The target is a glutaredoxin domain-containing protein from Heyndrickxia oleronia.

Target sequence: MKITVYSSDTCPHCVSLKKWLKNNQIDYIEKNVKKAKFAEELQNKGIKVIPYMTIEDENTKEVDSFVGFNPKILAERLL

Starting nanobody, numbered sequentially like the target: QVQLQESGGGLVQAGGSLRLSCAASGNLRGLLLMGWYRQAPGKERELVAGIDTDGDTEYADSVKGRFTISRDNAKNTVYLQMNSLKPEDTAVYYCAVNILRQEPGFVLERYWGQGTQVTVSS

This is the structural model for those sequences.
């Protein structure tokens, strides 16, 4: 399972999501949108709201995506 | 509301240099990144260079070693020094800023300048 989070250090919802993932011992790749290449990735996806999280199943290659921080939905999906 | 004013474009012979400037004004709260993009006729706009609030820079592979982005925080101004110019660098150059707006969510907004023409003749 490959988890990616597009985030900013100045976004409280992003900080909360990253803290929740760490507290639940869930590994993830952070793509900070202060970097032009990661901002361009979101632009190309049509995503304007952060945090934006993807979960890729490494076997099926299916991708789930989540906008914002909803710990109840994330717990149901990941725990 | 953000306004961006580019300057410094023009006509130059191959091998020459130009320096672009972009002054930003208005509500810059939440600024994450300032950058330069370019669009040649018949092509899509592409990132040329970016500089973030920590001063870290990024460059397109095609301009590395020839172009340098820098900023003056006191003037909210970003510069693009373009050296060793090639005809392939001919494009309209656009300044852009990325801003994180906090209400009603954390929304990434991008603002564009009007563009400045750079023409490199052989």
């Amino acid at each position: 399972m490959k988890i990616t989070v597009y985030s900013s250090d100045t976004c409280p919802h992003c900080v909360s999501l990253k803290k929740w993932l760490k507290n639940n011992q869930i590994d993830y790749i952070e793509k900070n949108v202060k970097k032009a290449k990661f901002a361009e990735e979101l632009q190309n996806k049509g995503i304007k709201v952060i945090p934006y999280m993807t979960i890729e199943d490494e076997n099926t290659k299916e991708v789930d995506s989540f906008v914002g921080f909803n710990p109840k939905i994330l717990a149901e999906r990941l725990l | 509301q953000v306004q961006l004013q580019e300057s410094g474009g023009g006509l130059v012979q191959a091998g020459g240099s130009l320096r672009l400037s972009c002054a930003a004004s208005g509500n810059l709260r939440g600024l994450l990144l300032m950058g330069w993009y370019r669009q040649a006729p018949g092509k899509e706009r592409e990132l040329v260079a970016g500089i973030d609030t920590d001063g870290d820079t990024e460059y397109a592979d095609s301009v590395k070693g020839r172009f340098t982005i820098s900023r003056d925080n006191a003037k909210n101004t970003v510069y693009l020094q373009m050296n060793s110019l090639k005809p392939e660098d001919t494009a309209v150059y656009y300044c852009a800023v990325n801003i994180l707006r906090q209400e009603p969510g954390f929304v990434l907004e991008r603002y564009w300048g009007q563009g400045t023409q750079v023409t490199v003749s052989s």

Everything said here about structures and binding comes from computational prediction, not measurement.

## Candidate 1

The starting nanobody is our reference. Its Glu58 hydrogen-bonds to the backbone of target Ala36 and Lys37, Arg110 forms a salt bridge with target Glu40, and Leu32 and Val107 graze the surface. Do p.Leu32Val, p.Glu58Met, p.Val107Trp and p.Arg110Ile make it less sticky?

Result: Yes, far less sticky in the prediction, with no reliable pose. Methionine and isoleucine side chains cannot make those polar links, which may contribute.

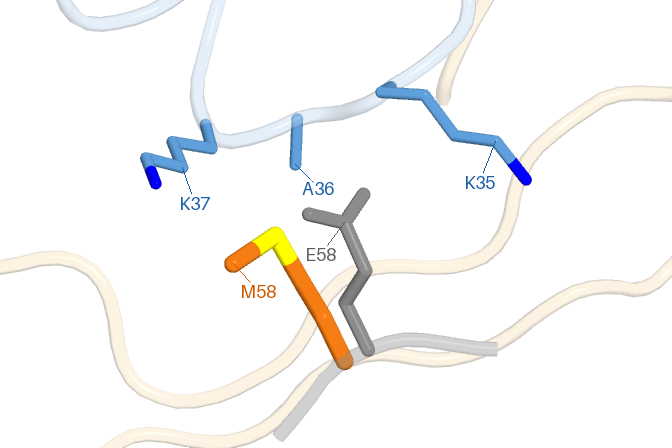
The p.Glu58Met change beside target Lys35, Ala36 and Lys37, with old side chains gray, new ones orange and target residues blue. These views use one predicted model apiece and draw its polar contacts as dashes; the text follows the consensus of the predictions, so the two can differ.

## Candidate 2

In the binder's CDR3 loop, Leu100 rests on target Ile50, and Phe106 on target Cys11, Pro12 and His13. Does combining p.Leu32Ile, p.Leu100Asn, p.Phe106Tyr and p.Arg110His improve binding?

Result: No, a large predicted regression, without a credible complex. Polar asparagine plausibly suits the greasy Ile50 poorly.

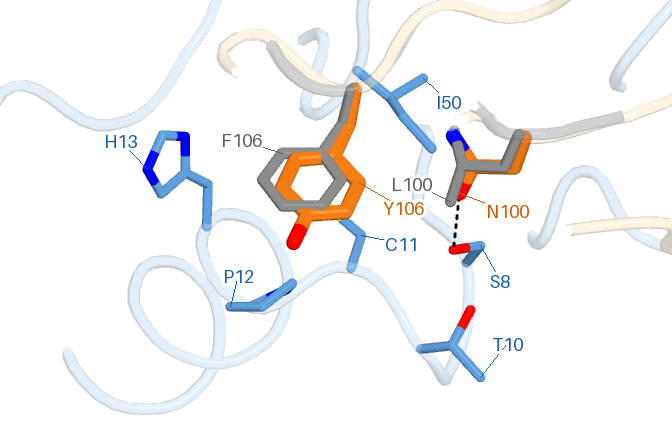
The p.Phe106Tyr and p.Leu100Asn changes near target Cys11, Pro12, His13 and Ile50.

## Candidate 3

Binder Leu33 touches target Ala36, while Asp56 pairs with target Lys35. Is there any benefit from p.Leu33Tyr, p.Asp56Glu and p.Arg110Tyr?

Result: None; they are a predicted liability. Tyr33 adds target Ala39, Glu56 keeps the salt bridge, and Tyr110 reaches target Gln43 and the Ala39 backbone. Both Tyr37 and position 110 lose target Glu40, but the contacts alone establish no cause.

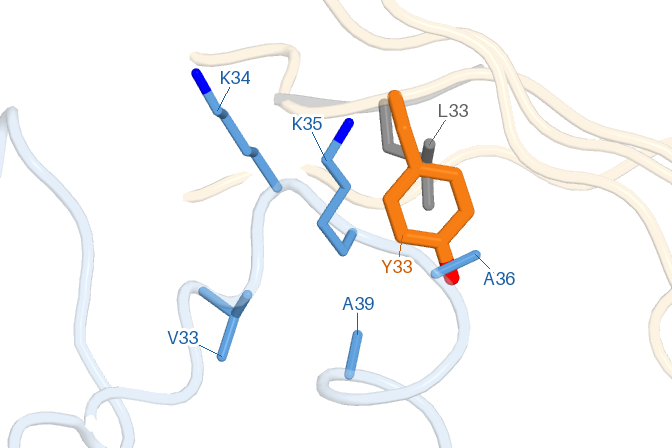
The p.Leu33Tyr change near target Ala36 and Ala39.

## Candidate 4

Binder Asp52, like Asp56, pairs with target Lys35. Do p.Leu33Asn, p.Asp52Ser and p.Asp56Glu make the binder less sticky?

Result: No, it is predicted to be stickier, and becomes the reference. Asn33 hydrogen-bonds to the backbone of target Val33 and Lys34. Ser52 still touches Lys34, and Glu56 switches its salt bridge there. Asparagine's amide probably suits this loop backbone, although no change is tested alone.

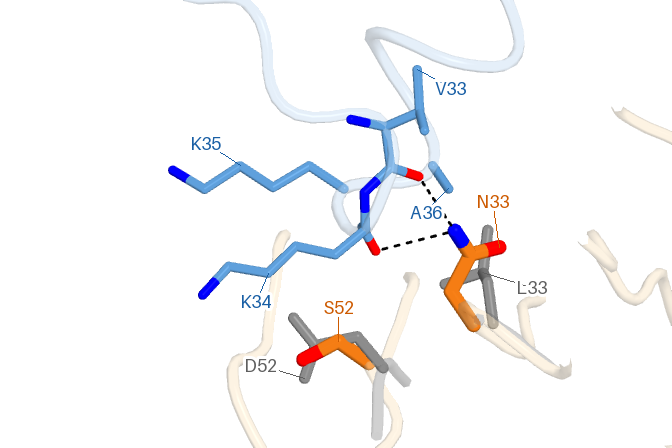
The p.Leu33Asn and p.Asp52Ser changes beside target Val33, Lys34 and Lys35.

## Candidate 5

Binder Asn33, Asp54 and Glu56 all engage target Lys34. Are p.Asn33Ser, p.Asp54Ile and p.Glu56Tyr an improvement?

Result: No, modelled binding falls sharply and the pose is uncertain. Removing both acids likely leaves the lysine without charge partners.

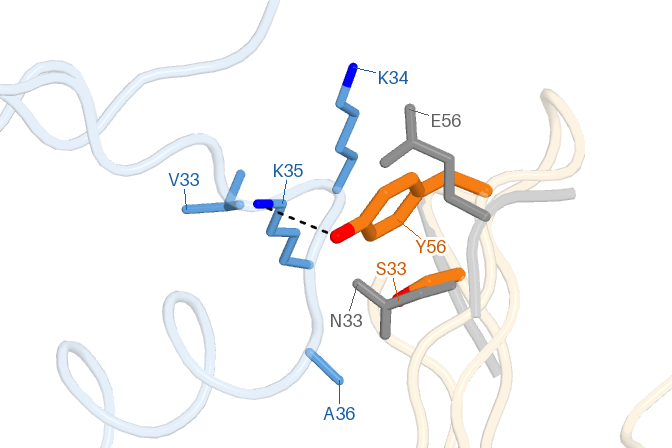
The p.Asn33Ser and p.Glu56Tyr changes near target Lys34 and Lys35.

## Candidate 6

Binder Ser52 touches target Lys34, Glu58 holds the target backbone, and Phe106 covers target Cys11 and Pro12. Any benefit from p.Ser52Tyr, p.Glu58Gln and p.Phe106Asp?

Result: None; the predicted cost is large, and no dependable pose emerges. Aspartate seems a poor substitute for a ring on that nonpolar patch.

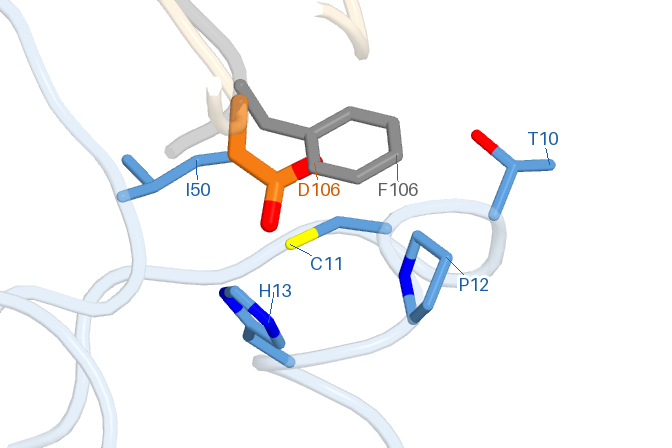
The p.Phe106Asp change near target Cys11 and Pro12.

## Candidate 7

Binder Ser52 and Asp54 meet target Lys34, Gly105 skims target Val49, and Arg110 contacts target Glu40 and Gln43. Do p.Ser52Gln, p.Asp54Gln, p.Gly105Met and p.Arg110Ser reduce stickiness?

Result: Yes, predicted binding weakens. Gln52 still touches Lys34, Met105 leans on Val49, and Ser110 hydrogen-bonds to Gln43. These apparently cannot offset the salt bridges lost at binder positions 54, 56 and 110.

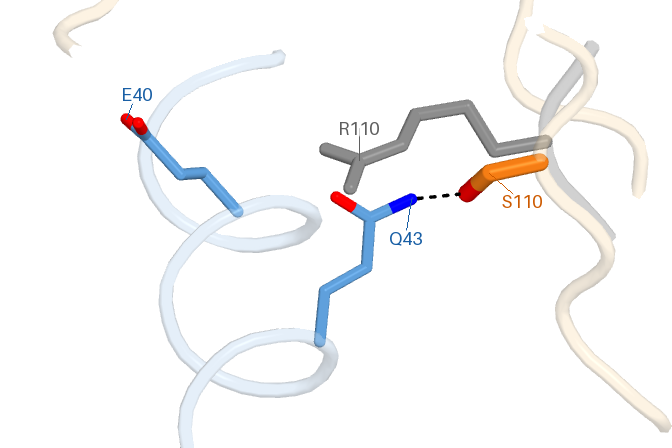
The p.Arg110Ser change beside target Glu40 and Gln43.

## Candidate 8

Binder Asn33 and Ser52 sit against target Lys34, while Arg101 has no lasting contact. Do p.Asn33Gly, p.Ser52Asp and p.Arg101Leu improve binding?

Result: No, a predicted regression. Asp52 regains target Lys35, but Glu56 releases Lys34, and neither Gly33 nor Leu101 holds the target. Losing asparagine's hydrogen bonds probably matters.

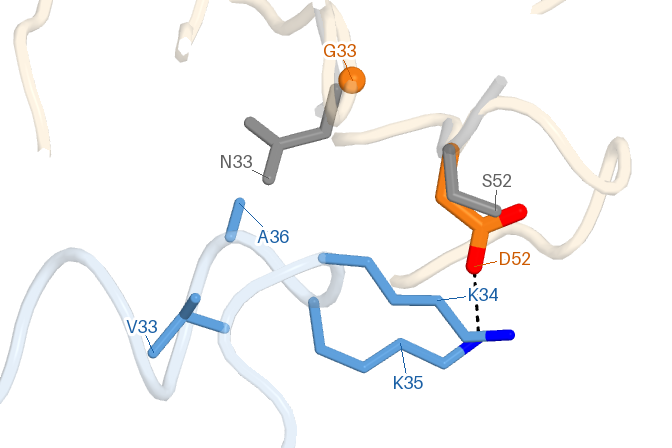
The p.Asn33Gly and p.Ser52Asp changes near target Val33, Lys34 and Lys35.

## Candidate 9

Binder Asn98 touches target Ala39, Phe106 covers target Cys11 and Pro12, Arg110 pairs with target Glu40, and Glu109 has no steady partner. Any benefit from p.Asn98Leu, p.Phe106Tyr, p.Glu109Tyr and p.Arg110Pro?

Result: Yes, a predicted benefit, and all four enter the reference. Tyr106 also reaches target His13, and Leu100 gains Cys11. Leu98 and Pro110 only brush the target, and Tyr109 stays free. Better packing around Cys11 may explain the gain, and the Glu40 salt bridge is dispensable here.

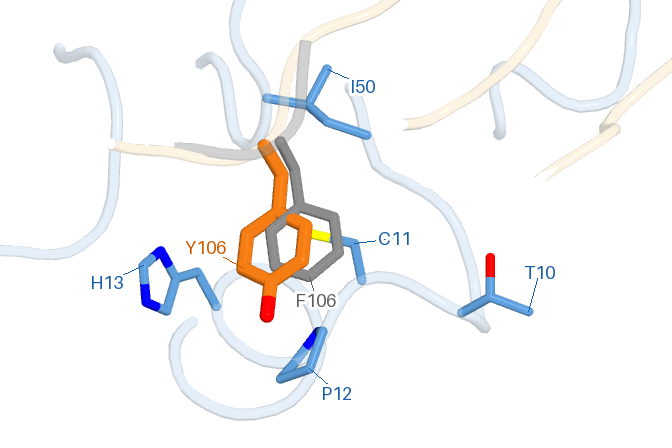
The p.Phe106Tyr change beside target Cys11, Pro12 and His13.

## Candidate 10

Binder Leu100 and Tyr106 now share target Cys11, Glu58 still holds the target backbone, and Pro110 skims target Gln43. Do p.Glu58Ile, p.Leu100Val, p.Tyr106Met and p.Pro110Gly reduce stickiness?

Result: Yes, greatly, in a prediction with no trustworthy pose. Nonpolar character alone seems insufficient to replace the leucine and ring.

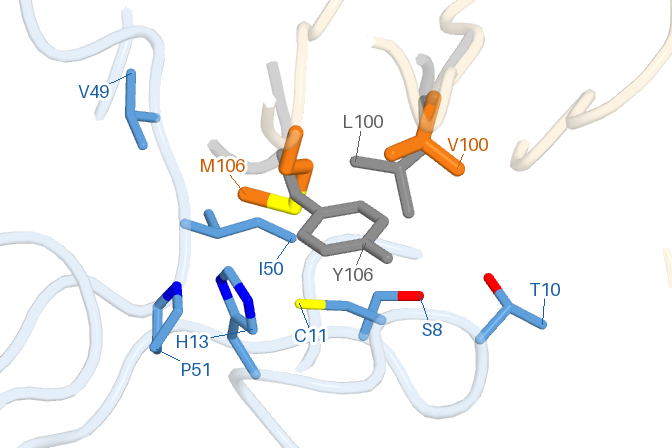
The p.Tyr106Met and p.Leu100Val changes, overlaid on the reference pose, near target Cys11, His13 and Ile50.

## Candidate 11

Binder Leu108 nestles against target Val33 and Ile50, its backbone bonded to that of target Lys48. Leu100 shares Ile50, Asp54 pairs with target Lys34, and Leu98 makes only glancing contact. Are p.Asp54Thr, p.Leu98Phe, p.Leu100Ile and p.Leu108Gln an improvement?

Result: No, a large predicted regression without a convincing complex. Losing an acid and putting polar glutamine on a hydrophobic patch could both hurt.

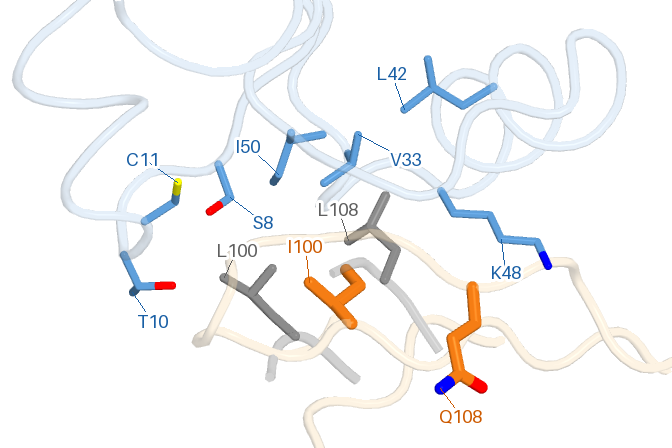
The p.Leu108Gln and p.Leu100Ile changes near target Val33 and Ile50.

## Candidate 12

Binder Gly105 and Pro110 hardly touch the target, whereas Glu58 and Tyr106 grip its Ala36 and Cys11 regions. Any benefit from p.Glu58Gln, p.Gly105Met, p.Tyr106Val and p.Pro110His?

Result: None; they are a heavy predicted liability, leaving the pose unresolved. Valine may be too small to replace the ring.

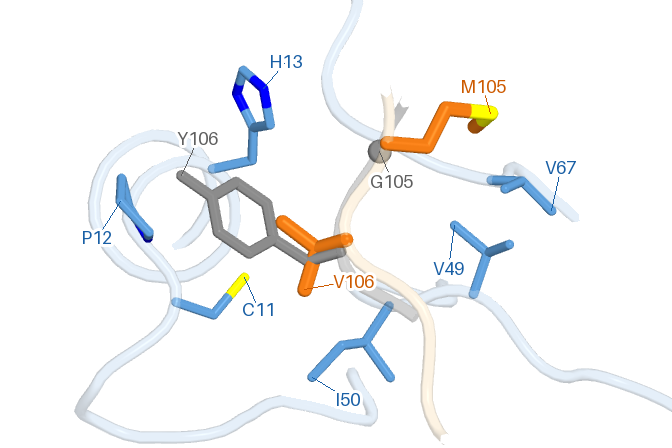
The p.Tyr106Val and p.Gly105Met changes near target Cys11, His13 and Val49.

## Candidate 13

Binder Leu100 and Leu108 flank target Ile50, while Leu98 grazes target Ala39. Do p.Leu98Ile, p.Leu100Val and p.Leu108Tyr reduce stickiness?

Result: Yes, the predicted loss is large. Ile98 settles on target Ala36 and Ala39, but Val100 loses target Cys11 and Tyr108 has no stable contact. Valine looks too short, and tyrosine too bulky.

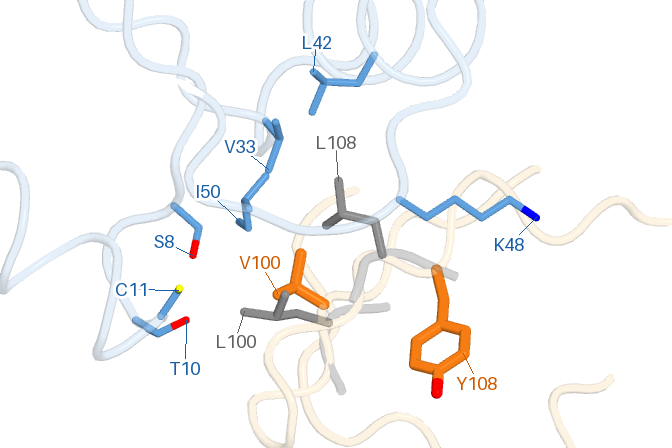
The p.Leu108Tyr and p.Leu100Val changes near target Cys11, Val33 and Ile50.

## Candidate 14

Binder Leu32 lies loosely by target Ser8 and Thr10, Leu100 meets target Cys11 and Ile50, and Pro110 skims target Gln43. Do p.Leu32Phe, p.Leu100Tyr and p.Pro110Gly improve binding?

Result: No, predicted binding is far poorer, with no reliable arrangement. Two new rings may crowd this space.

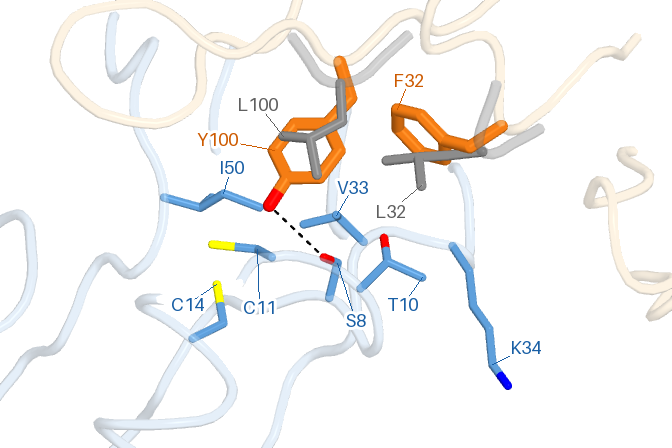
The p.Leu100Tyr and p.Leu32Phe changes near target Thr10, Cys11 and Ile50.

## Candidate 15

Binder Asn33 and Asp54 hold target Lys34, while Tyr106 and Leu108 bracket target Ile50. Any benefit from p.Asn33Trp, p.Asp54Glu, p.Tyr106Met and p.Leu108Glu?

Result: None; the computed penalty is large and the pose doubtful. Tryptophan is unlikely to reproduce asparagine's bonds, and glutamate brings charge to a greasy surface.

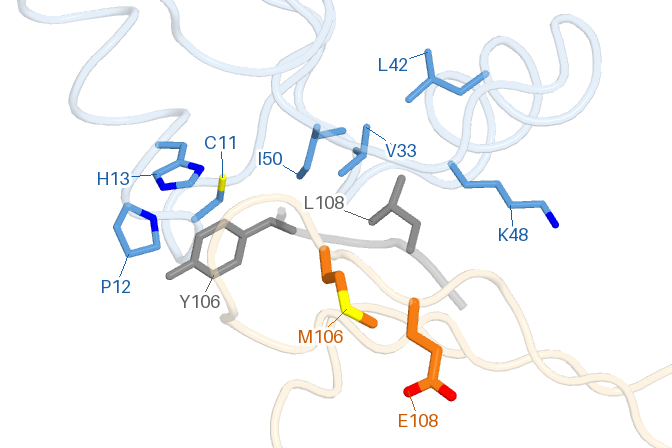
The p.Tyr106Met and p.Leu108Glu changes, overlaid on the reference pose, near target Cys11, Val33 and Ile50.

## Candidate 16

Binder Glu58 bonds to the backbone of target Ala36 and Lys37, Leu100 touches target Cys11 and Ile50, and Val107 touches target Lys48. Do p.Glu58Gln, p.Leu100Met and p.Val107Leu reduce stickiness?

Result: Yes, by a wide predicted margin. Met100 adds target Thr10, Leu107 shifts to target Val49, and Gln58 loses the Lys37 bond. A carboxylate may suit this helix start better, though these modest contact shifts hardly explain the size of the drop.

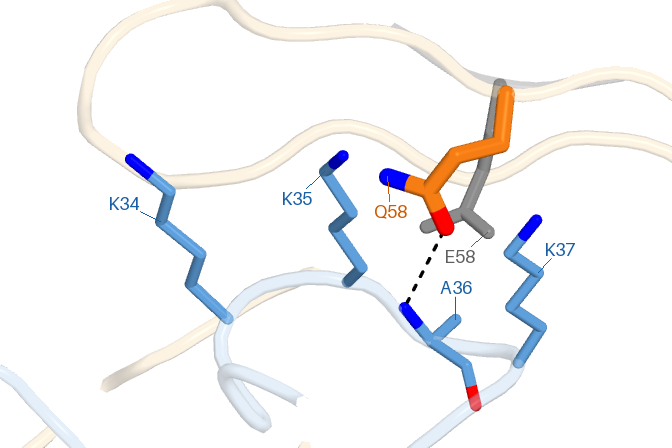
The p.Glu58Gln change beside target Lys35, Ala36 and Lys37.

## Candidate 17

Binder Glu58 holds the target helix, Leu100 and Tyr106 cover target Cys11, and Leu32 sits loosely. Are p.Leu32Val, p.Glu58His, p.Leu100Ile and p.Tyr106Asp an improvement?

Result: No, a large predicted regression. Val32 meets target Lys34, but His58 disengages and Ile100 only grazes the surface. Asp106 keeps its backbone bond to target Ile50 yet loses target Pro12 and His13, suggesting side-chain coverage matters.

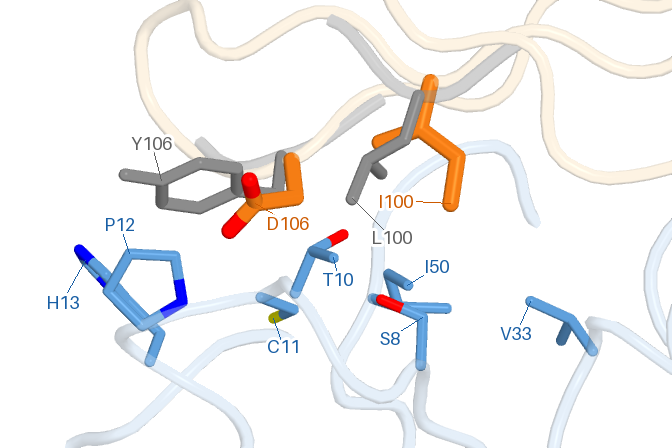
The p.Tyr106Asp and p.Leu100Ile changes near target Cys11, Pro12, His13 and Ile50.

## Candidate 18

Binder Glu58 reaches target Lys35 through Lys37, Tyr106 spans target Cys11 through His13, and Gln102 has no steady partner. Any benefit from p.Glu58Asp, p.Gln102Asp and p.Tyr106Phe?

Result: None; they are a predicted liability. Phe106 keeps the ring's contacts and Asp102 stays free, but Asp58 holds only target Ala36. Aspartate's shorter reach is a likely cause.

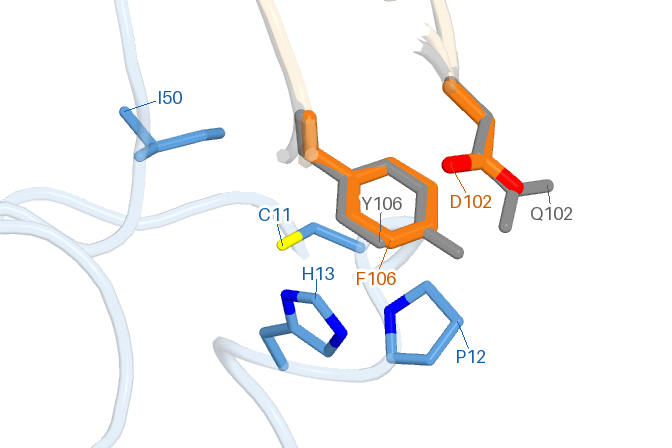
The p.Tyr106Phe and p.Gln102Asp changes, with target Cys11, Pro12, His13 and Ile50.

## Candidate 19

Binder Asn33 and Glu58 bond to the target backbone, Leu108 lies on target Val33 and Ile50, and Pro110 skims target Gln43. Do p.Asn33Gly, p.Glu58Arg, p.Leu108Ala and p.Pro110Phe reduce stickiness?

Result: Yes, predicted binding drops steeply, with no credible pose. Glycine and alanine remove contact surface, and the target's lysines may repel arginine.

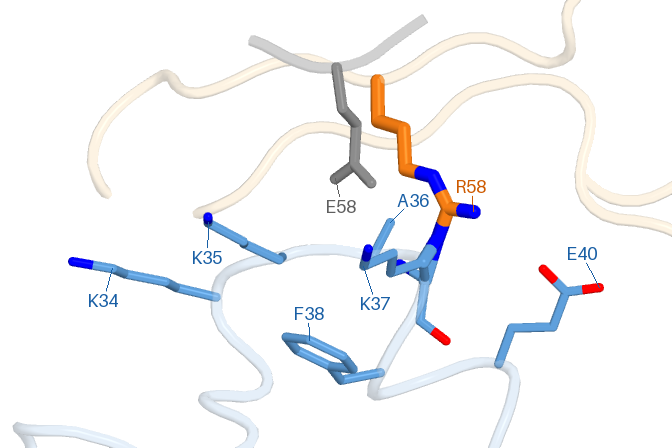
The p.Glu58Arg change near target Lys34, Lys35 and Lys37.

## What this target wants

Candidate 9 is the best design, with a confidently modelled interface and far better predicted binding than the start. It carries p.Leu33Asn, p.Asp52Ser, p.Asp56Glu, p.Asn98Leu, p.Phe106Tyr, p.Glu109Tyr and p.Arg110Pro.

Final sequence: QVQLQESGGGLVQAGGSLRLSCAASGNLRGLLNMGWYRQAPGKERELVAGISTDGETEYADSVKGRFTISRDNAKNTVYLQMNSLKPEDTAVYYCAVLILRQEPGYVLYPYWGQGTQVTVSS

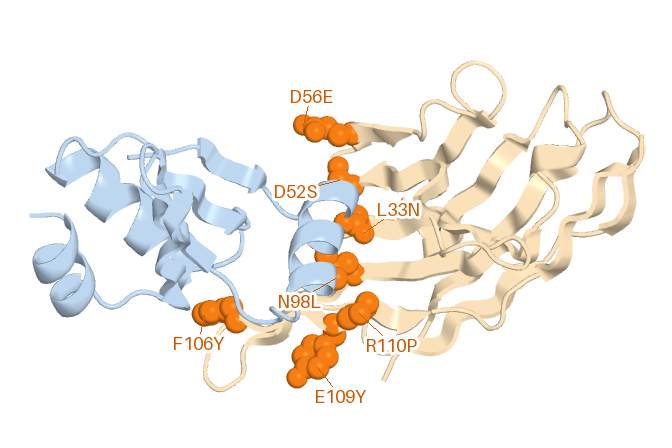
The final complex, with the target pale blue, the binder pale orange and changed side chains as orange spheres.

Because changes always come in groups, individual preferences are inferences. Along the target's lysine-rich stretch, the predictions favor binder Asn33 for backbone hydrogen bonds, a small Ser52, and acidic Asp54 and Glu56 facing target Lys34 and Lys35. Binder Glu58 appears to have the right charge and length for the backbone of target Ala36 and Lys37.

Around target Cys11, Val33 and Ile50, they favor leucines at binder positions 100 and 108 and an aromatic ring at 106, with backbone bonds from 106 and 108 to target Ile50 and Lys48. They disfavor removing the acids, replacing the ring with a nonaromatic side chain, or swapping either leucine, even for another hydrophobic residue.